# Side-chain replacements in a minibinder against an ESAT-6-like protein

The starting design was a highly charged, 94-residue helical minibinder that had no reliably predicted placement on its target, an ESAT-6-like protein from Bacillales. The target sequence may represent a single domain of that protein.

Target sequence: MAIEGISISLGEVSKTAGTIRTLNNSLSDRLDQIMKAMNDLESTWSSDASTTIRNKFNSLSPRFKEYYQVVDSYASFLDTTVTNYDTAETQINNNASAFK

Starting design: GRDDRRDRRDRRRELKLFDRRIRDEFLKRGKAFRSSFSFELEELVIDFERYRRKKRDRHDRDDREEKDKIKRQFRKLFRALRRIFEKMRIKFRR

Computed backbone of the complex, before any changes:
Amino acid sequence: MAIEGISISLGEVSKTAGTIRTLNNSLSDRLDQIMKAMNDLESTWSSDASTTIRNKFNSLSPRFKEYYQVVDSYASFLDTTVTNYDTAETQINNNASAFK
Amino acid sequence: GRDDRRDRRDRRRELKLFDRRIRDEFLKRGKAFRSSFSFELEELVIDFERYRRKKRDRHDRDDREEKDKIKRQFRKLFRALRRIFEKMRIKFRR
């Protein structure tokens, strides 16, 4: 009989949360770099096409911010979940240890 | 003893149910958002390629280098976004 559901390792969850947060911050930094590069190009890149491309990027920027918040909220949820589980395990172990 | 084992089991169950509920919601929203976002990023890359080809006659090398730099940064952004969603999907497969 197959096991239903996903086996969860607190170590893997914590590592994944850290990786997701690092990638999310790198994504935000790269967005800033693209915005700077497009602004630097603006004075030397004058055409309807360059304006159209810049406008498309500007319309994506708020969606990047929305996306960043969703991903960050998920990473924060994972961190909180691990912390709450560790707290419960520590309390259980402390109660057992107090019974030396 | 028995209360300690039950508390630990109940906490693990609560954690799994809570994580599953939130994971399903984020994966649902993330999947729909990622698909739409990936399409718009691809359209932006295509527009950069079309624009670069149309401006070939101007022979402005500095403009071409900056356009290529911007295109490379968008590709790096797209790759980073995919890695985030793959990490999320791998950890919570069903």

All structures and binding effects described here were predicted by computation, and none was measured. Each mutant was made by replacing residues in the template, meaning the best binder design up to that point.

## Arg23 to Glu

Arg23, in the binder's second helix, had no assignable target partner and was replaced with Glu, reversing its charge. The modelled interaction became weaker, and Arg was kept. Neither design could be placed reliably, so contacts offered no explanation.

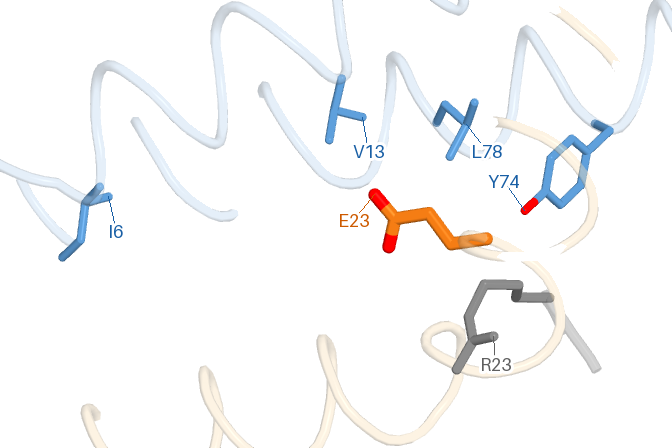
Arg23 to Glu, with the old side chain in gray, the new one in orange, and target residues Ile6, Val13, Tyr74 and Leu78 in blue. Dashes in these pictures mark polar contacts in a single prediction; the text goes by what most predictions agree on, which may be fewer bonds.

## Phe92 to Leu

Phe92, in the binder's C-terminal loop and also without defined contacts, was changed to the smaller, nonaromatic Leu. This left the modelled interaction about the same, and the template stood. The mutant's position on the target remained uncertain.

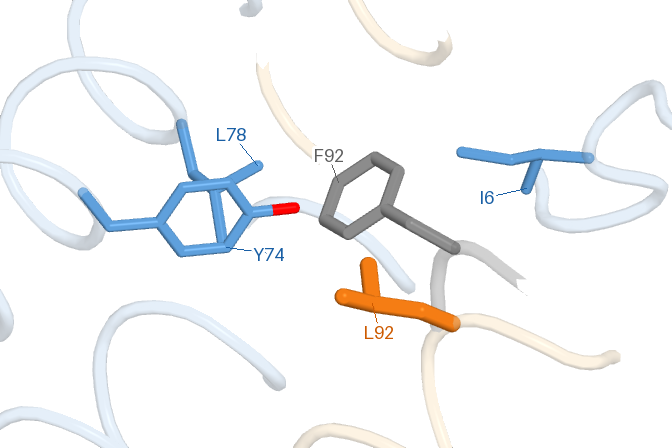
Phe92 to Leu, shown with target residues Ile6, Tyr74 and Leu78.

## Asp19 to Gln

Asp19 to Gln removed a negative charge from the loop between the binder's first two helices, where no partner could be identified. The modelled interaction hardly changed, so Asp stayed. Again, no dependable binding arrangement emerged.

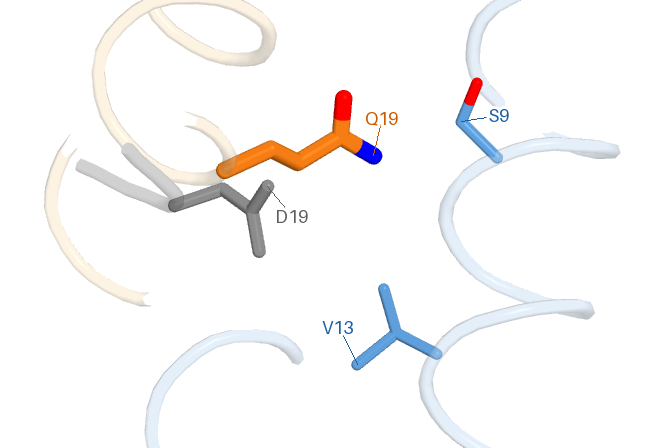
Asp19 to Gln, with the old binder laid onto the new pose and target residues Ser9 and Val13 drawn.

## Phe74 to Pro

Phe74, in the binder's third helix, had no established contacts when it was replaced with Pro. A weaker modelled interaction resulted, and the mutant was discarded. Its placement was unresolved, but Pro lacks the backbone NH needed for helical hydrogen bonding and may have distorted the helix.

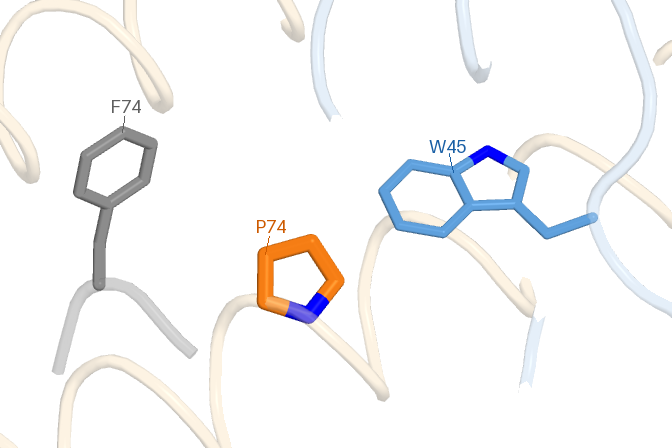
Phe74 to Pro and target Trp45, with the old binder superimposed on the new pose.

## Glu40 to Asn

In the binder's second helix, Glu40, whose partners were likewise undefined, was changed to the shorter, neutral Asn. The modelled interaction weakened, and Glu was retained. Loss of the charge or Asn's poorer fit to a helix could have contributed, though there were no trustworthy contacts to judge by.

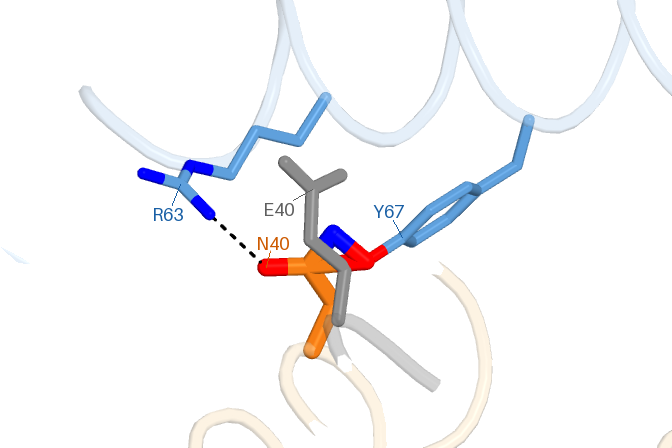
Glu40 to Asn, with the old binder overlaid on the new pose alongside target Arg63 and Tyr67.

## Glu66 to Arg

Glu66 to Arg reversed a charge in the binder's third helix, at a position with no assignable contacts. The modelled interaction became stronger, and this mutant became the template.

The binder now adopted a well-defined placement, in which Arg66 lay against target Leu41 and hydrogen-bonded to target Thr44. Arg probably suited this site because its aliphatic stem could cover the leucine while its tip reached the polar loop residue.

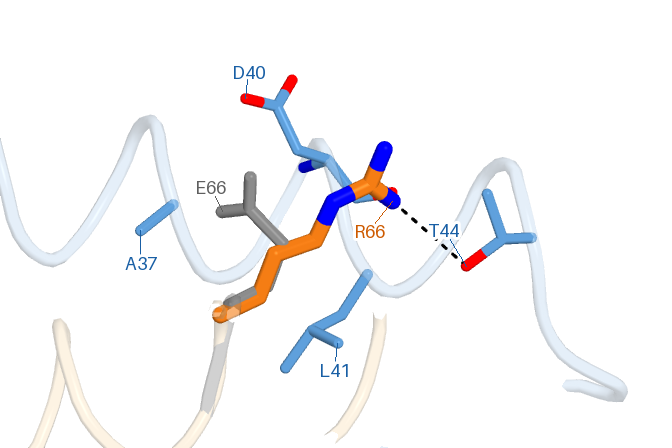
Glu66 to Arg, shown with target residues Ala37, Asp40, Leu41 and Thr44.

## Glu40 to Arg and Asp63 to Gly

This mutant combined Glu40 to Arg with Asp63 to Gly. Binder Glu40 had rested against target Leu60 and Arg63, forming a salt bridge with the latter, while Asp63, in the binder's third helix, had hydrogen-bonded to target Thr44. Together the replacements weakened the modelled interaction, and neither was kept.

The binder lost its defined placement. Its Arg40 may have repelled target Arg63, and Gly may have loosened the helix, but this mutant alone could not separate the effects.

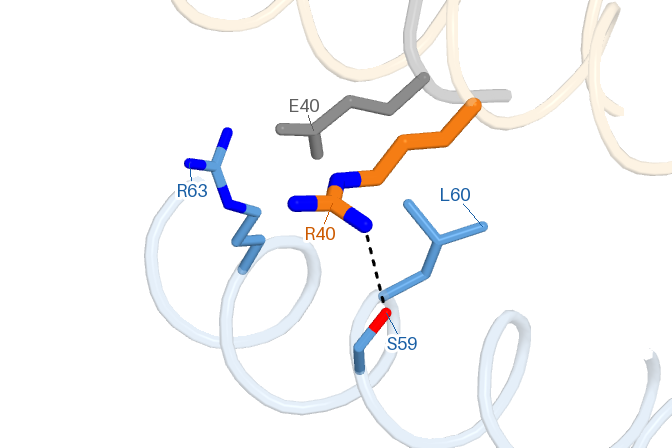
Glu40 to Arg, shown with target residues Ser59, Leu60 and Arg63.

## Ile70 to Trp

Ile70, in the binder's third helix, sat among target Ala37, Met38 and Leu41 and was replaced with Trp. The modelled interaction was weaker, so Ile remained. The mutant could not be positioned with confidence, suggesting that the indole ring was too bulky for the space Ile had filled.

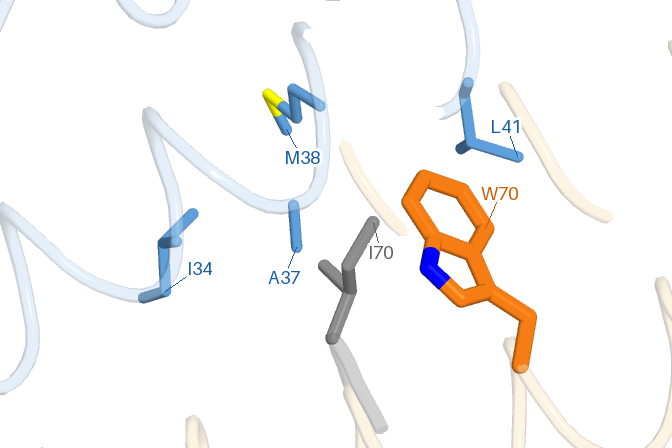
Ile70 to Trp, with the mutant laid onto the earlier pose beside target Ile34, Ala37, Met38 and Leu41.

## Lys16 to Arg and Leu44 to Ile

Lys16 to Arg, in the binder's first helix, was paired with Leu44 to Ile in its second. The lysine had contacted target Ile6, and the leucine had covered target Lys56, Phe57 and Leu60. The pair strengthened the modelled interaction, and both were carried forward.

Binder Arg16 only grazed target Tyr85, Ile44 kept the leucine's partners, and binder Asp47 gained contact with target Ile53. The different branching of Ile may have adjusted local packing, but neither replacement could be credited individually.

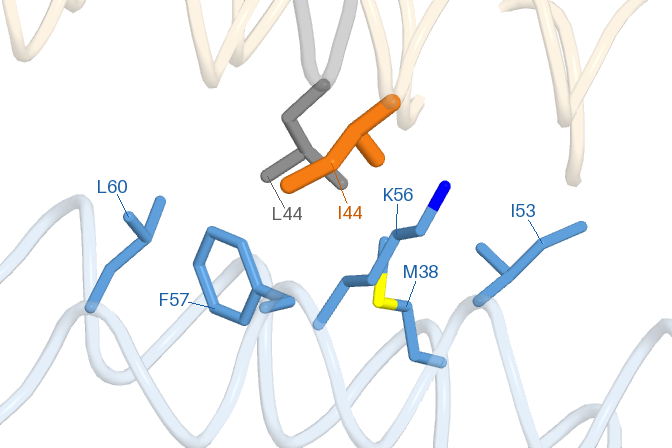
Leu44 to Ile, shown with target residues Met38, Ile53, Lys56, Phe57 and Leu60.

## Leu41 to Ile and Ala80 to Phe

Leu41 to Ile and Ala80 to Phe were made together, in the binder's second and third helices. The leucine had lightly brushed target Phe57 and Leu60, and the alanine had just reached target Leu27. The modelled interaction grew weaker, leaving the template as it was.

Binder Ile41 retained only a marginal contact with target Leu60, whereas binder Phe80 spread over target Leu23, Ser26 and Leu27. Crowding by the ring or poorer reach by Ile could have been responsible.

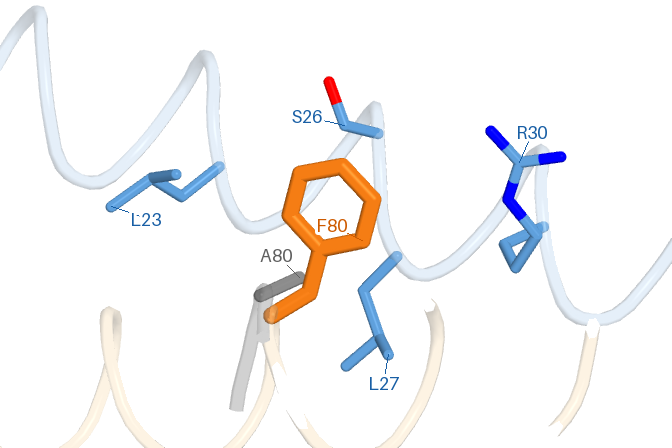
Ala80 to Phe, shown with target residues Leu23, Ser26, Leu27 and Arg30.

## Phe37 to Leu

Phe37, in the binder's second helix, leaned on target Leu60 and was changed to Leu. The result was a stronger modelled interaction and a new template.

Leu37 nestled against target Arg63, Phe64 and Tyr67. Binder Leu41 now packed against target Phe57 and Phe64, and binder Phe33 exchanged its contact with target Arg63 for one with Val70. The smaller side chain probably let this helix settle more closely along the hydrophobic surface.

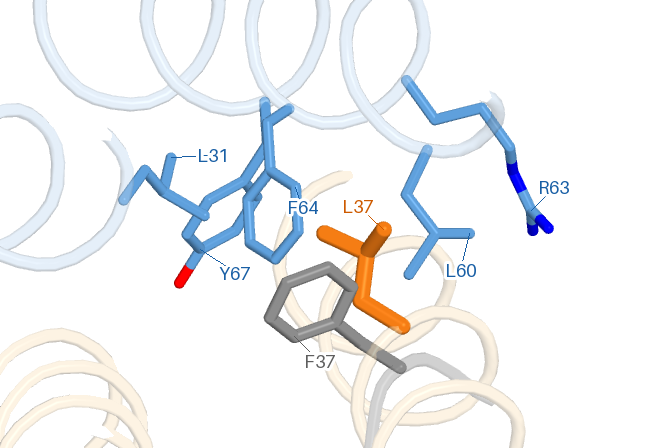
Phe37 to Leu, shown with target residues Leu31, Leu60, Arg63, Phe64 and Tyr67.

## Arg93 to Glu

Arg93, in the binder's C-terminal loop, shared a backbone-to-backbone hydrogen bond with target Ile8 and was replaced with Glu. The modelled interaction became much weaker, and Arg was kept.

Glu93 found no consistent partner. Contacts from binder Arg29 to target Val70 and binder Leu41 to target Phe57 disappeared, as did the backbone hydrogen bond from binder Met88 to target Tyr74. Binder Glu40 and Tyr51 gained packing with target Arg63 and Ile53, respectively. Since Glu has the same backbone as Arg, the effect was presumably indirect, perhaps a charge-driven displacement of the tail.

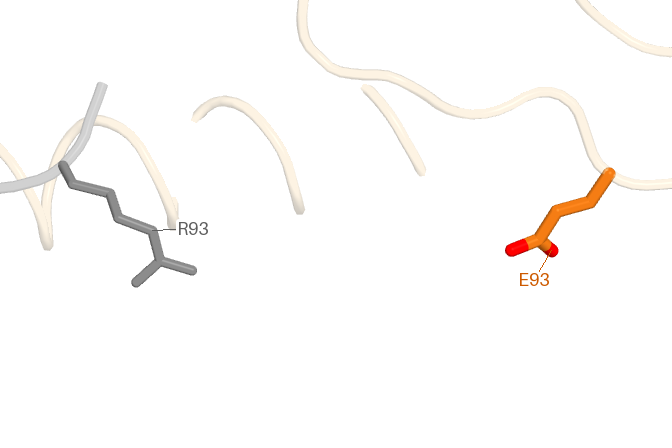
Arg93 to Glu, with the old binder laid onto the new pose and no target residue near enough to draw.

## Phe74 to Tyr

Binder Phe74, which in this template lay against target Ile34, Met38 and Phe57, was changed to Tyr. The added hydroxyl greatly weakened the modelled interaction, and the replacement was dropped. No reliable placement remained, plausibly because the polar group had neither room nor a hydrogen-bond partner in this nonpolar patch.

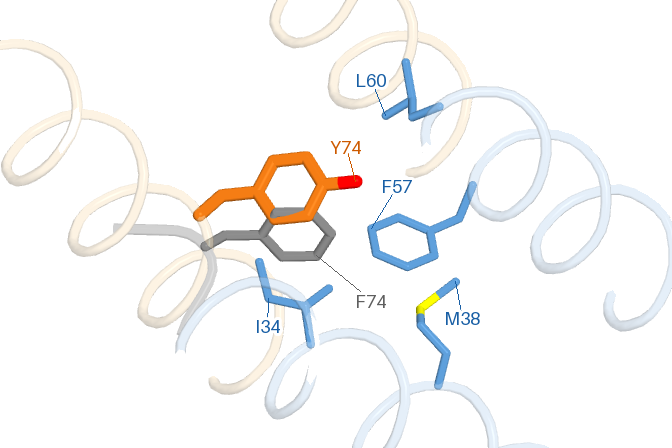
Phe74 to Tyr, shown with target residues Ile34, Met38, Phe57 and Leu60.

## Phe74 to Ser

Phe74 to Ser put a small polar side chain in place of the binder ring facing target Ile34, Met38 and Phe57. The modelled interaction was far weaker, so Phe stayed. The binder's position again became uncertain, probably because hydrophobic packing was lost. Taken with Pro and Tyr, this suggested a need for a large, fully nonpolar residue here.

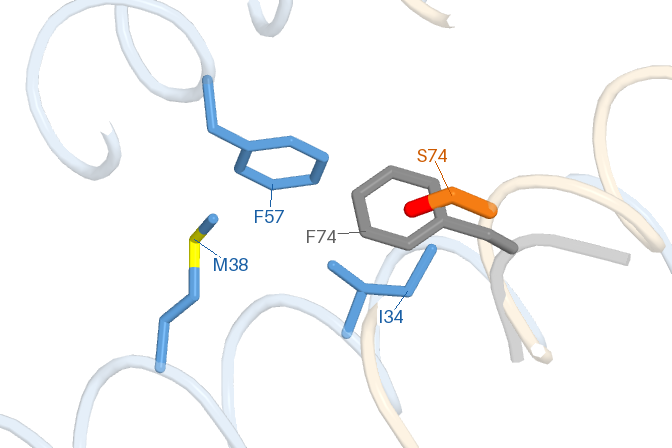
Phe74 to Ser, shown with target residues Ile34, Met38 and Phe57.

## Leu77 to Gly

Leu77, a turn further along the binder's third helix, contacted target Leu27, Arg30, Leu31 and Ile34 before its replacement with Gly. The modelled interaction weakened sharply, and Leu was retained. The mutant had no settled placement; Gly likely left a cavity and made the helix more flexible.

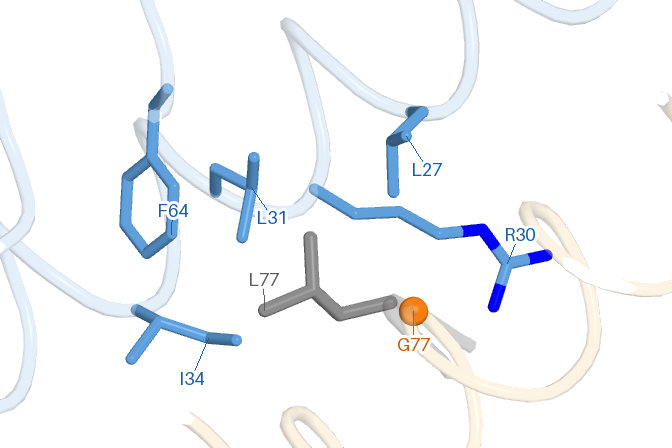
Leu77 to Gly, shown with target residues Leu27, Arg30, Leu31, Ile34 and Phe64.

## Phe33 to Ile

Phe33, in the binder's second helix, lay across target Glu66, Tyr67 and Val70 and was replaced with Ile. This made the modelled interaction stronger, and Ile entered the template.

Ile33 kept the same partners. Binder Leu77 gained contact with target Phe64 and binder Leu81 formed a backbone hydrogen bond to target Tyr67, while binder Asp19 lost contact with target Phe77. As at binder position 37, a compact aliphatic side chain may have allowed neighbouring residues to seat better.

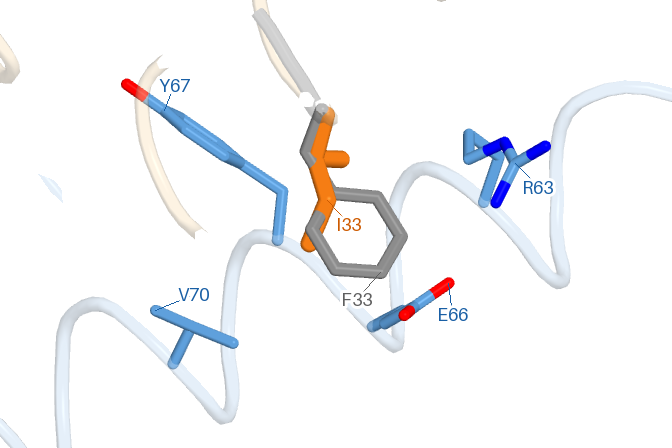
Phe33 to Ile, shown with target residues Arg63, Glu66, Tyr67 and Val70.

## Asp63 to Gly

Binder Asp63, hydrogen-bonded to target Thr44, was now changed to Gly on its own. The modelled interaction was essentially unchanged, and the template kept Asp.

Gly63 lost the bond and only skimmed target Leu41, so the bond apparently contributed little. This pointed to Glu40 to Arg as the likelier cause of the earlier double mutant's decline, although the templates differed.

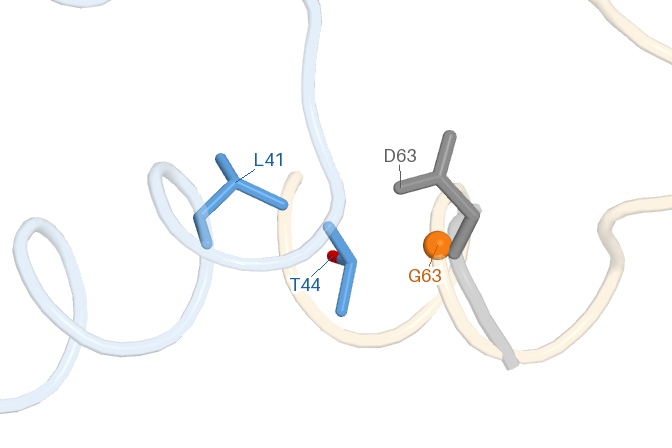
Asp63 to Gly, shown with target residues Leu41 and Thr44.

## Gln73 to Leu

Gln73, in the binder's third helix, hydrogen-bonded to target Arg30 and touched target Ile34. With Leu in its place, the modelled interaction held about steady, and the replacement was not adopted. Leu73 rested on target Gln33 and Ile34, while binder Ile33 lost contact with target Val70. The new packing may have roughly offset the lost bond and contact.

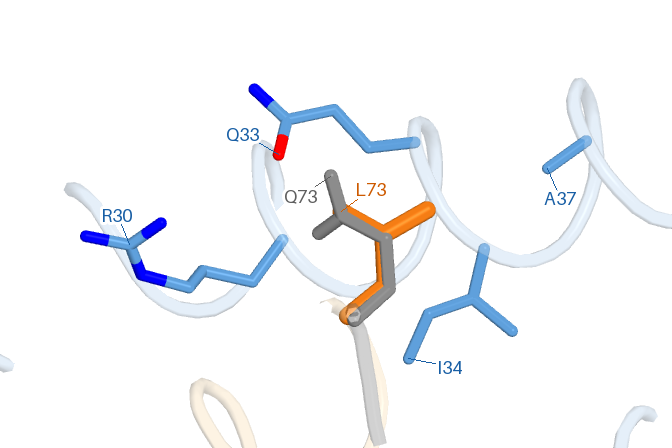
Gln73 to Leu, shown with target residues Arg30, Gln33, Ile34 and Ala37.

## Ile22 to Thr

Ile22, early in the binder's second helix, sat against target Phe77 and was changed to Thr. Little difference appeared in the modelled interaction, and Ile was kept.

Thr22, also branched at its beta carbon, preserved the contact. Binder Leu17 gained contacts with target Asn84 and Tyr85, binder Asp19 took over from Phe18 against target Phe77, and binder Ile33 parted from target Val70. These shifts seemed to balance out.

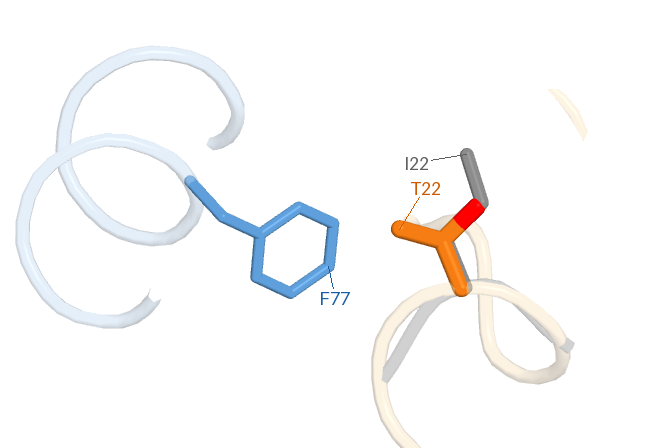
Ile22 to Thr, shown with target residue Phe77.

## The final design

The best design overall carried Glu66 to Arg, Lys16 to Arg, Leu44 to Ile, Phe37 to Leu and Phe33 to Ile. Its modelled interaction was far stronger than that of the starting design, and its interface was confidently predicted.

Final sequence: GRDDRRDRRDRRRELRLFDRRIRDEFLKRGKAIRSSLSFELEEIVIDFERYRRKKRDRHDRDDRERKDKIKRQFRKLFRALRRIFEKMRIKFRR

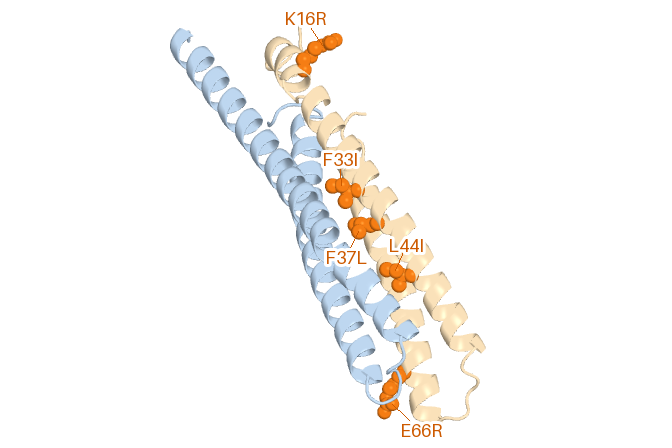
The whole final complex, with the target in pale blue, the binder in pale orange, and side chains that differ from the start as orange spheres.

## What this target wants from a binder

The predictions favored two binder helices laid along the target's long hydrophobic face. On the third helix, binder Ile70, Phe74 and Leu77 covered target Leu31, Ile34, Met38, Leu41, Phe57 and Phe64. The preferred side chains were medium-sized aliphatics at binder positions 70 and 77 and a nonpolar ring at 74. On the second helix, Ile at 33 and Leu at 37 were favored over Phe near target Tyr67, with binder Leu41 and Ile44 continuing the stripe. Binder Phe26, Phe48, Leu81 and Ile84 extended the interface but were never varied.

Among charged binder positions, the predictions favored Arg at 66, near target Leu41 and Thr44, along with keeping Arg at 23 and 93 and Glu at 40. Binder positions 22, 63 and 73 tolerated the replacements tried. The changes to avoid, by the same predictions, were Trp at 70, Pro or a polar group at 74, Gly at 77, Glu at 23 or 93, and the pairing of Ile at 41 with Phe at 80.